The target is an MPN domain-containing protein from Thermococcaceae: MLRLPKETLNRILDKAKNSPIEICGFLLGKGDEVYEAVFVSNRLNSPIEFEMDPEEMLKALEYAEKKNLEIVGIFHSHVYCPPFPSGKDLKGMKLWPVVWVIVTSSGEVKAWQMGKDGKIVEVEVVISER

The starting design is a 91-residue minibinder: MSEESRRMAEELVATLRRLLAKVKRKRAGDGDVTLAELQRDYRGAVDAYRALVRKMRENGEAPYGSEGQRVAALFRELLDYLAEELEELAQ

Predicted starting complex, target first:
């Protein structure tokens, strides 16, 4: 389960809706609770894949440390595809074994996590009012 | 994470920030930044990364899904990016 503030989700969905490319970033928080999202530029500028900008990744880590927050999730958008992990997403999930939130340009939201055995499971997203 | 591991991570953050900036300067044609310097700095960053990972493992701080593993994954991606940049600069 991942607790995601409504305002944070709306920011992600608005960005995805208005973007011709995949957007991405980090979800910062503690445990299963997201406190805020940090958007990171997709250096590929691609509608079908993403790679985070390395300087922005480093800044996000520094910011999280200053705020005493952890990276509890990664989010990105799919422009044309349903909110299911792609082959490239699966490789990233193995490296980043956090909750991956995938949104679509049309407003769909799903969350996934990869276990130690490489199998993915859907994670319930609980929308909180704040 | 232990205070020692956090200090090592903070030092590695600073090292990587400086290295990323130097790579950008080299690509922009700054003659004061040499490939040899970048390669040396990269090796030092790799050594620091390995020391941090070893310390976290000794302290049990990097099991699957932990904060330590997540921090290590970030540094690994940054080092991989830098390795690609240095290979391109060497060509």
């Amino acid at each position: 389960m991942l607790r995601l503030p409504k305002e944070t989700l709306n920011r992600i969905l608005d960005k995805a809706k208005n973007s011709p490319i995949e957007i991405c970033g980090f979800l910062l928080g503690k445990g299963d609770e997201v406190y805020e999202a940090v958007f990171v530029s997709n250096r590929l500028n691609s509608p079908i894949e993403f790679e985070m900008d390395p300087e922005e990744m480093l800044k996000a880590l520094e910011y999280a440390e200053k705020k005493n927050l952890e990276i509890v999730g990664i989010f990105h958008s799919h422009v044309y595809c349903p909110p299911f992990p792609s082959g490239k997403d699966l490789k990233g999930m193995k490296l980043w074994p956090v909750v991956w939130v995938i949104v679509t340009s049309s407003g769909e939201v799903k969350a996934w996590q990869m276990g130690k055995d490489g199998k993915i499971v859907e994670v319930e997203v609980v929308i909180s009012e704040r | 994470m232990s205070e020692e591991s956090r200090r090592m991570a903070e030092e590695l953050v600073a090292t990587l920030r400086r290295l990323l900036a130097k790579v950008k300067r080299k690509r922009a044609g700054d003659g004061d930044v040499t490939l040899a310097e970048l390669q040396r700095d990269y090796r030092g960053a790799v050594d620091a990364y390995r020391a941090l990972v070893r310390k976290m493992r000794e302290n049990g701080e990097a099991p699957y899904g932990s904060e330590g593993q997540r921090v290590a994954a970030l540094f690994r991606e940054l080092l991989d990016y830098l390795a690609e940049e240095l290979e391109e600069l060497a060509q």

The site centers on a helical stretch of the target, where the nonpolar Pro54, Met57, Leu58 and Leu61 lie among the charged Glu55, Lys59, Glu62 and Glu65. The target also contributes helical Leu95, strand residues Phe26, Glu70, Ile71, Met114 and Gly115, and loop residues Arg43, Glu51, Trp96, Pro97, Val98 and Lys116.

All structures and binding outcomes here are computed predictions, with no experiment behind them. Each mutant is made from the template, meaning the best design so far, and is compared with it. Edits always refer to the binder. The first template is the starting design, which the calculation cannot place on the target with confidence.

## Mutant 1: G65E/L74Y

Binder Gly65, in a loop, becomes glutamate, and Leu74 in helix 3 becomes tyrosine. Without a reliable pose, neither original residue has known partners.

Predicted affinity is lower, and the mutant's placement is also uncertain. Losing a flexible glycine may strain the loop, or the tyrosine may be too bulky, but the two effects cannot be separated.

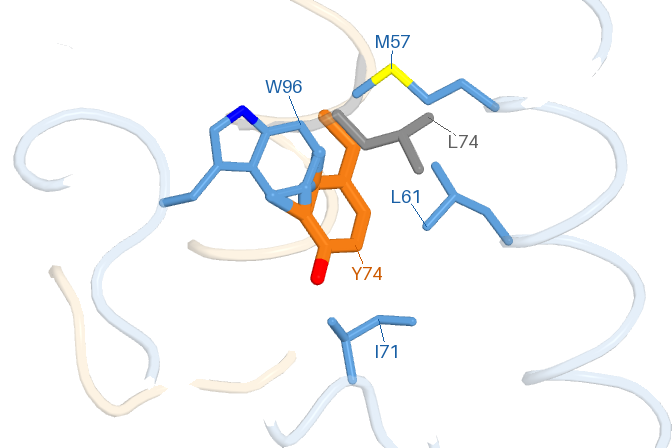
L74Y is shown near target Met57, Leu61, Ile71 and Trp96, with the old side chain in gray, the new one in orange and the target's residues in blue. Throughout, dashed lines are the polar contacts of just the one model drawn; the text follows the consensus of the predictions, so the two can differ.

## Mutant 2: R70E/F75Y

Both edits fall in binder helix 3, reversing the charge of Arg70 and adding a hydroxyl to Phe75. What these residues touch in the template is unresolved.

The calculation disfavors the pair, and no dependable pose emerges. An added acid could be unwelcome at a site rich in glutamates, and a hydroxyl is costly to bury, so either edit might be responsible.

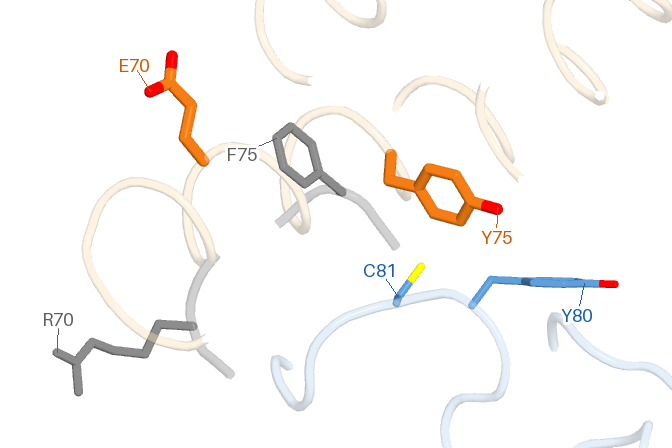
R70E/F75Y is shown with target Tyr80 and Cys81, the old binder overlaid on the new pose.

## Mutant 3: V13D/Y64F

Aspartate replaces Val13 in binder helix 1, while the loop residue Tyr64 loses its hydroxyl to become phenylalanine. Neither has assignable contacts beforehand.

The combination is predicted to be deleterious, and the complex remains poorly defined. Aspartate is a poor helix former and puts a charge where there was a hydrocarbon, which makes it a plausible cause, although this mutant does not isolate it.

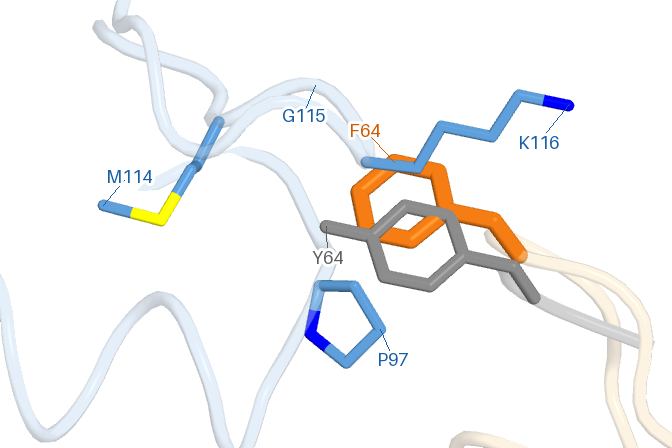
Y64F is shown with target Pro97, Met114, Gly115 and Lys116.

## Mutant 4: L20Q

This edit exchanges Leu20 in binder helix 1, whose partners are undetermined, for a polar residue of similar size.

The mutant has lower predicted affinity than the template. It gives no trustworthy contacts to explain why. Since glutamine generally sits well in helices, the loss of nonpolar surface is a reasonable guess.

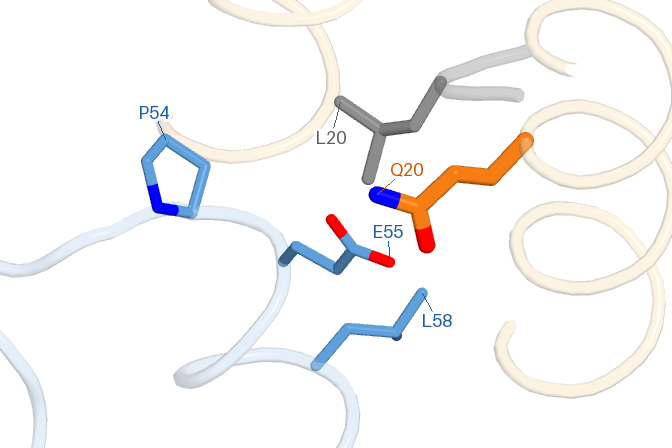
L20Q is shown with target Pro54, Glu55 and Leu58.

## Mutant 5: K24Q

One turn further along binder helix 1, Lys24 becomes glutamine, staying polar but giving up its charge. The lysine has no established partner in this template.

The edit is disfavored by the calculation, again without a settled pose. A positive charge may help the binder approach this acidic surface, though that inference rests on general chemistry alone.

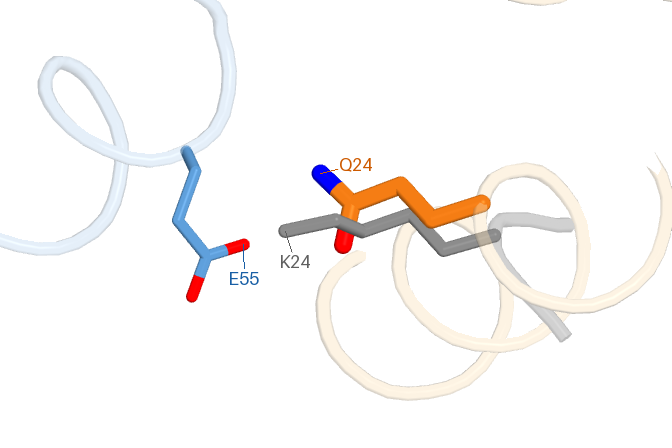
K24Q is shown with target Glu55.

## Mutant 6: L74E

Leu74 in binder helix 3, still without defined contacts, is now changed on its own, to glutamate.

Predicted affinity is lower, and the binder's position stays uncertain. Together with mutant 1, this suggests that the position prefers an aliphatic side chain, but only here can the loss be assigned to the edit at 74.

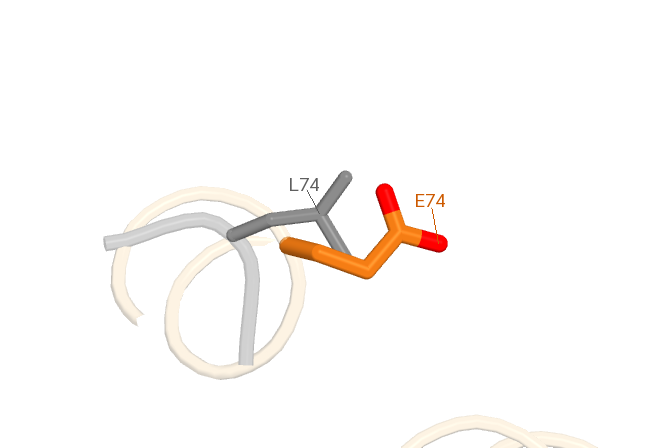
L74E is shown with the old binder overlaid on the new pose and no target residue near enough to draw.

## Mutant 7: Y81W

Tyr81 in binder helix 3 gives way to tryptophan, a larger aromatic residue. The tyrosine's surroundings on the target cannot be read from the template.

The swap is predicted to be neutral and leaves the pose unresolved. Either ring may be acceptable, although a tie between two poorly placed designs says little about packing. The starting design remains the template.

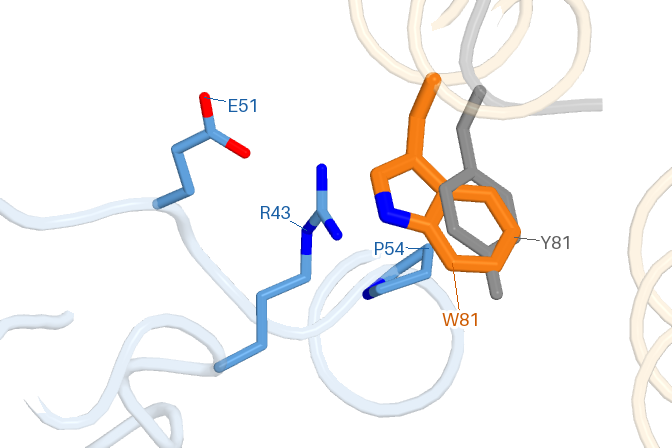
Y81W is shown with target Arg43, Glu51 and Pro54.

## Mutant 8: E84R

Toward the end of binder helix 3, Glu84 becomes arginine, reversing its charge. No contacts can be assigned to the glutamate.

Predicted affinity is much higher, and the binder now takes a well-defined pose. Its Arg84 forms a salt bridge with target Glu51 while also lying near the like-charged target Arg43. The likely explanation is that repulsion from Glu51 has turned into attraction, which outweighs the cost of bringing two arginines together. E84R is carried forward in the new template.

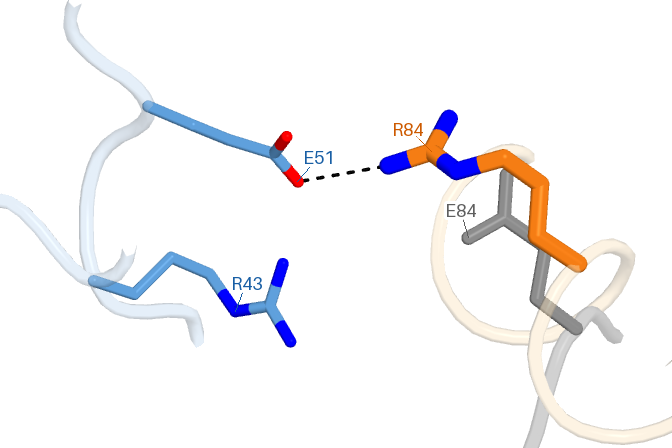
E84R is shown with target Arg43 and Glu51.

## Mutant 9: Y64Q

Glutamine replaces the binder's loop residue Tyr64. In the template, the tyrosine rests against target Pro97, Gly115 and Lys116 and makes a hydrogen bond to the backbone of target Met114.

The calculation disfavors this edit. Gln64 keeps only the contact with target Lys116, and the hydrogen bond is gone. Glutamine can form hydrogen bonds too, but it probably lacks the reach and the broad, flat face needed to span this patch.

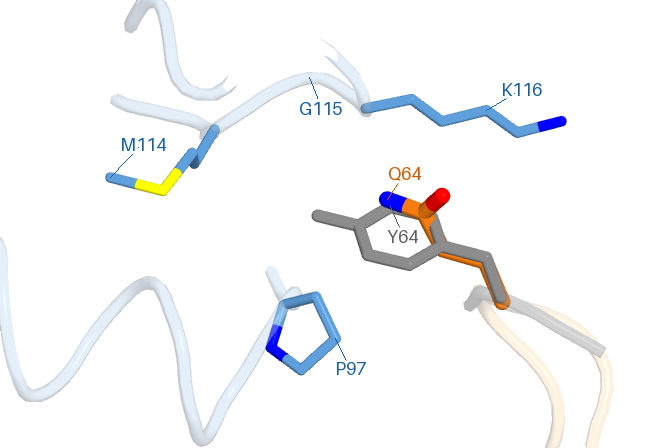
Y64Q is shown with target Pro97, Met114, Gly115 and Lys116.

## Mutant 10: V13Y

Val13 in binder helix 1, which sits against target Leu58 and Glu62, is changed to tyrosine.

The edit is predicted to be strongly deleterious, and the binder can no longer be placed reliably. The ring probably needs more room than exists between the binder and target helices. Given also the loss with aspartate in mutant 3, where a second edit clouds the reading, a small nonpolar residue seems the best fit.

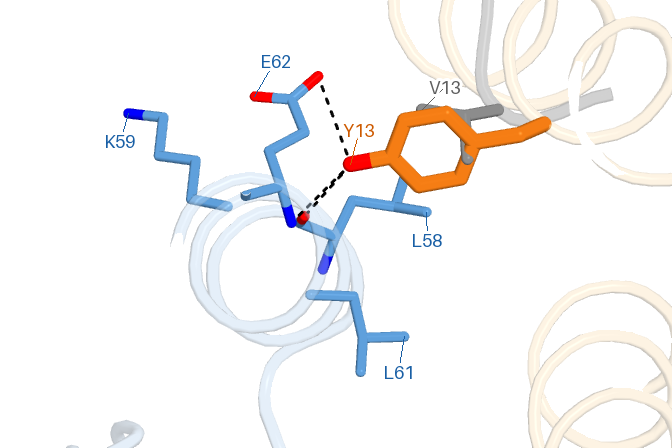
V13Y is shown with target Leu58, Lys59, Leu61 and Glu62.

## Mutant 11: L78F

Leu78 in binder helix 3 contacts target Pro54, Met57 and Leu58. Phenylalanine keeps the position hydrophobic while making it larger and flatter.

Predicted affinity is far lower, and confidence in the pose is lost. Hydrophobicity alone is evidently insufficient here. A rigid ring may not fit the space that leucine occupies and could hold the neighboring binder residues away from the target.

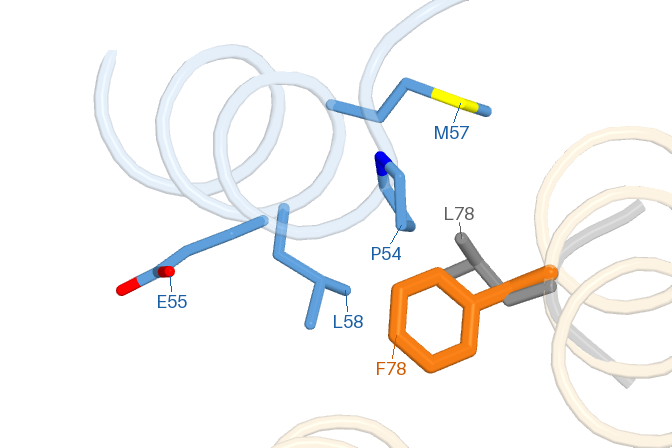
L78F is shown with target Pro54, Glu55, Met57 and Leu58.

## Mutant 12: E10R

Glu10 in binder helix 1 makes no consistent contact with the target. The edit turns it into arginine.

This mutant is strongly favored by the calculation. Binder Arg10 lies against target Glu65 and forms a salt bridge with it. The long, positive side chain appears to extend the interface to an unused acidic residue, and removing a negative charge near that surface may help as well. E10R joins E84R in the template.

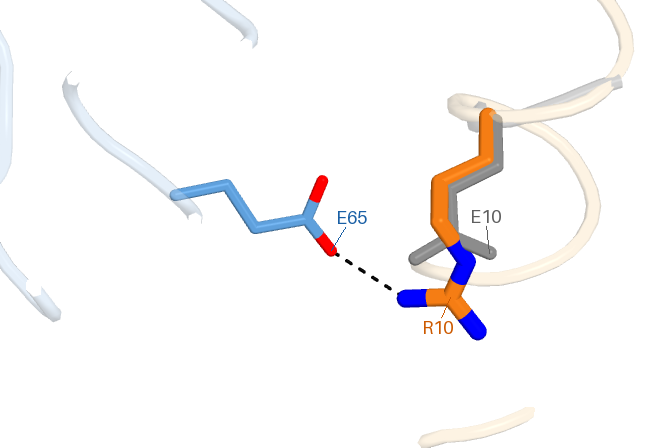
E10R is shown with target Glu65.

## Mutant 13: L16Q/L74V

Two binder leucines change together. Leu16 in helix 1, which contacts target Leu58, becomes glutamine. Leu74 in helix 3, which nestles against target Met57, Leu61 and Trp96, becomes valine.

Predicted affinity is essentially unchanged. Binder Gln16 only grazes target Leu58, and binder Val74 keeps Leu61 and Trp96 but loses Met57. Elsewhere, binder Phe75 gains contact with target Leu58, and binder Glu77 with target Leu95. These gains may offset the losses, and valine preserves the aliphatic character that position 74 seems to prefer. Neither edit is kept.

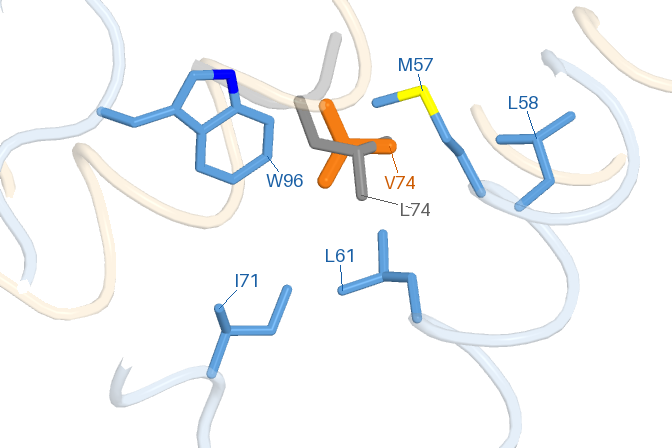
L74V is shown with target Met57, Leu58, Leu61, Ile71 and Trp96.

## Mutant 14: E77T/L78V

Adjacent residues in binder helix 3 become smaller and beta-branched. Glu77, changed to threonine, touches target Met57 and hydrogen-bonds to target Trp96. Leu78, changed to valine, lies against target Pro54, Met57 and Leu58.

The pair is predicted to be beneficial. Thr77 retains both interactions of the glutamate, while Val78 keeps target Pro54 and Leu58 and gives up Met57. Contacts also shift on helix 1. Binder Arg17 gains a salt bridge to target Glu55 and packing against Leu58, though it comes close to the positive Lys59, and binder Lys24 loses its own bridge to Glu55.

Smaller side chains may let the binder settle more comfortably, which would agree with the result for phenylalanine at 78. Neither edit can be credited alone, and both enter the template.

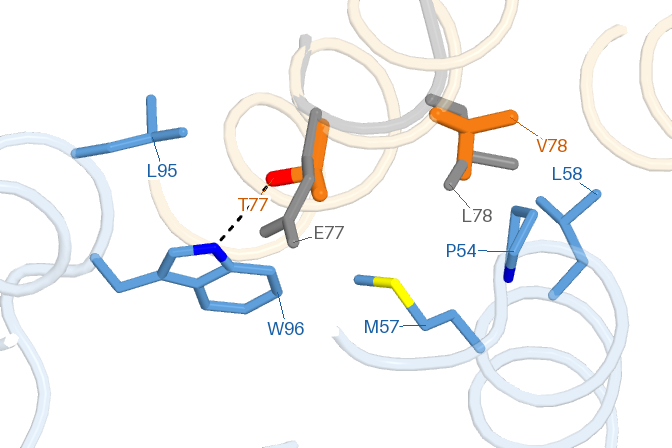
E77T/L78V is shown with target Pro54, Met57, Leu58, Leu95 and Trp96.

## Mutant 15: R17N

Arg17 in binder helix 1 becomes the shorter, uncharged asparagine. The arginine lies along target Glu55, Leu58 and the like-charged Lys59, forming salt bridges with target Glu55 and Glu62.

The edit is predicted to be neutral. Asn17 merely brushes target Leu58, but binder Lys24 recovers its salt bridge with target Glu55. That replacement, along with relief from repulsion by Lys59, may explain why such a well-connected arginine is dispensable. The template keeps Arg17.

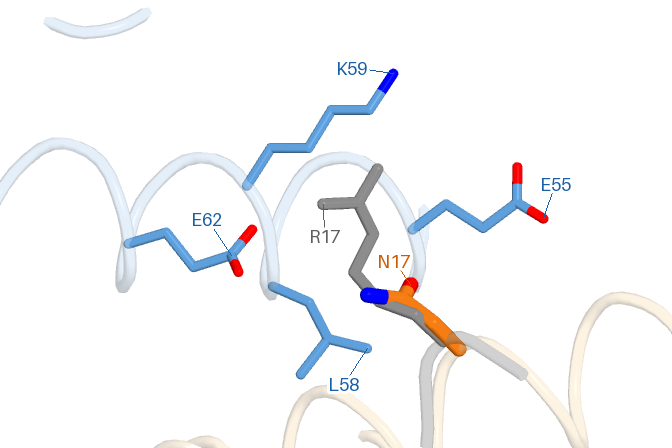
R17N is shown with target Glu55, Leu58, Lys59 and Glu62.

## Mutant 16: L16W

Leu16 in binder helix 1, in contact with target Leu58, is replaced by tryptophan.

Predicted affinity stays about the same. Trp16 makes only glancing contact with target Leu58, and binder Val13 loses touch with target Glu62. Since glutamine is also tolerated in mutant 13, position 16 probably lies at the rim of the interface, where a large side chain can turn aside. The edit is not adopted.

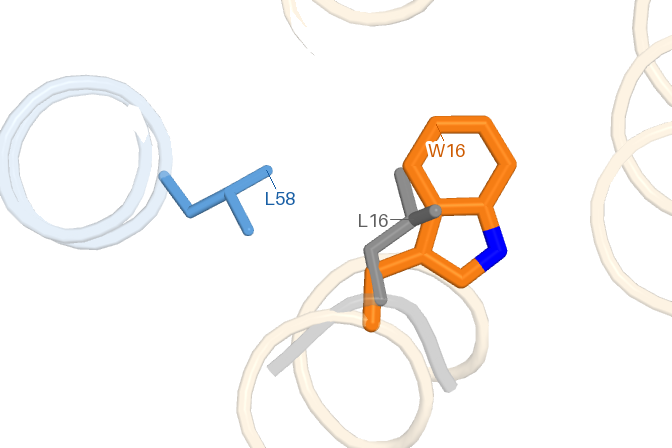
L16W is shown with target Leu58.

## What the predictions favor

The best design overall is mutant 14, which carries E10R/E77T/L78V/E84R: MSEESRRMARELVATLRRLLAKVKRKRAGDGDVTLAELQRDYRGAVDAYRALVRKMRENGEAPYGSEGQRVAALFRTVLDYLARELEELAQ

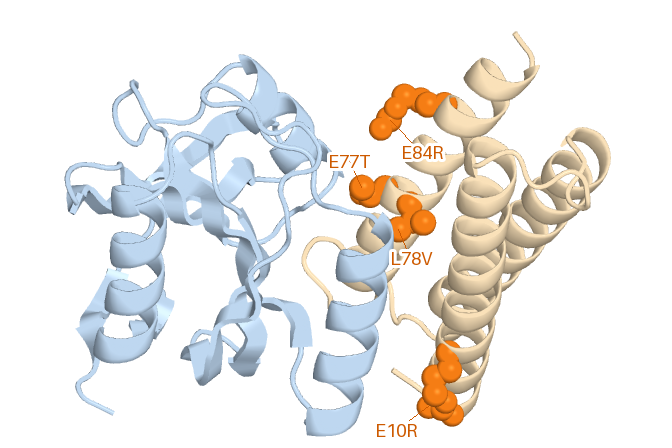
The whole final complex is shown with the target in pale blue, the binder in pale orange and the side chains of E10R/E77T/L78V/E84R as orange spheres.

This design has a confidently modelled interface and much higher predicted affinity than the start. Its largest gains come from arginines at binder positions 10 and 84, which pair with target Glu65 and Glu51. Binder Arg70 also bridges to target Glu70, although no single edit tests it. Salt bridges are not equally valuable: those of binder Arg17 can go without predicted cost, perhaps because Lys24 stands in.

In the center, the predictions favor compact side chains against the target's Pro54, Met57, Leu58 and Leu61. On the binder, that means valine at 13, leucine at 20, an aliphatic residue at 74, and threonine at 77 together with valine at 78, with Phe75 packing alongside. Tyrosine suits binder position 64, where it covers target Pro97 and hydrogen-bonds to the backbone of Met114 and Gly115. Binder position 16 appears permissive.

The edits the predictions most clearly warn against are aromatic rings at binder positions 13 and 78, followed by glutamine at 64. Evidence from the poorly placed starting design also argues against glutamine at 20 or 24 and an acid at 74. Overall, the calculation favors a close-fitting, largely nonpolar center flanked by long, positive side chains that reach the target's glutamates.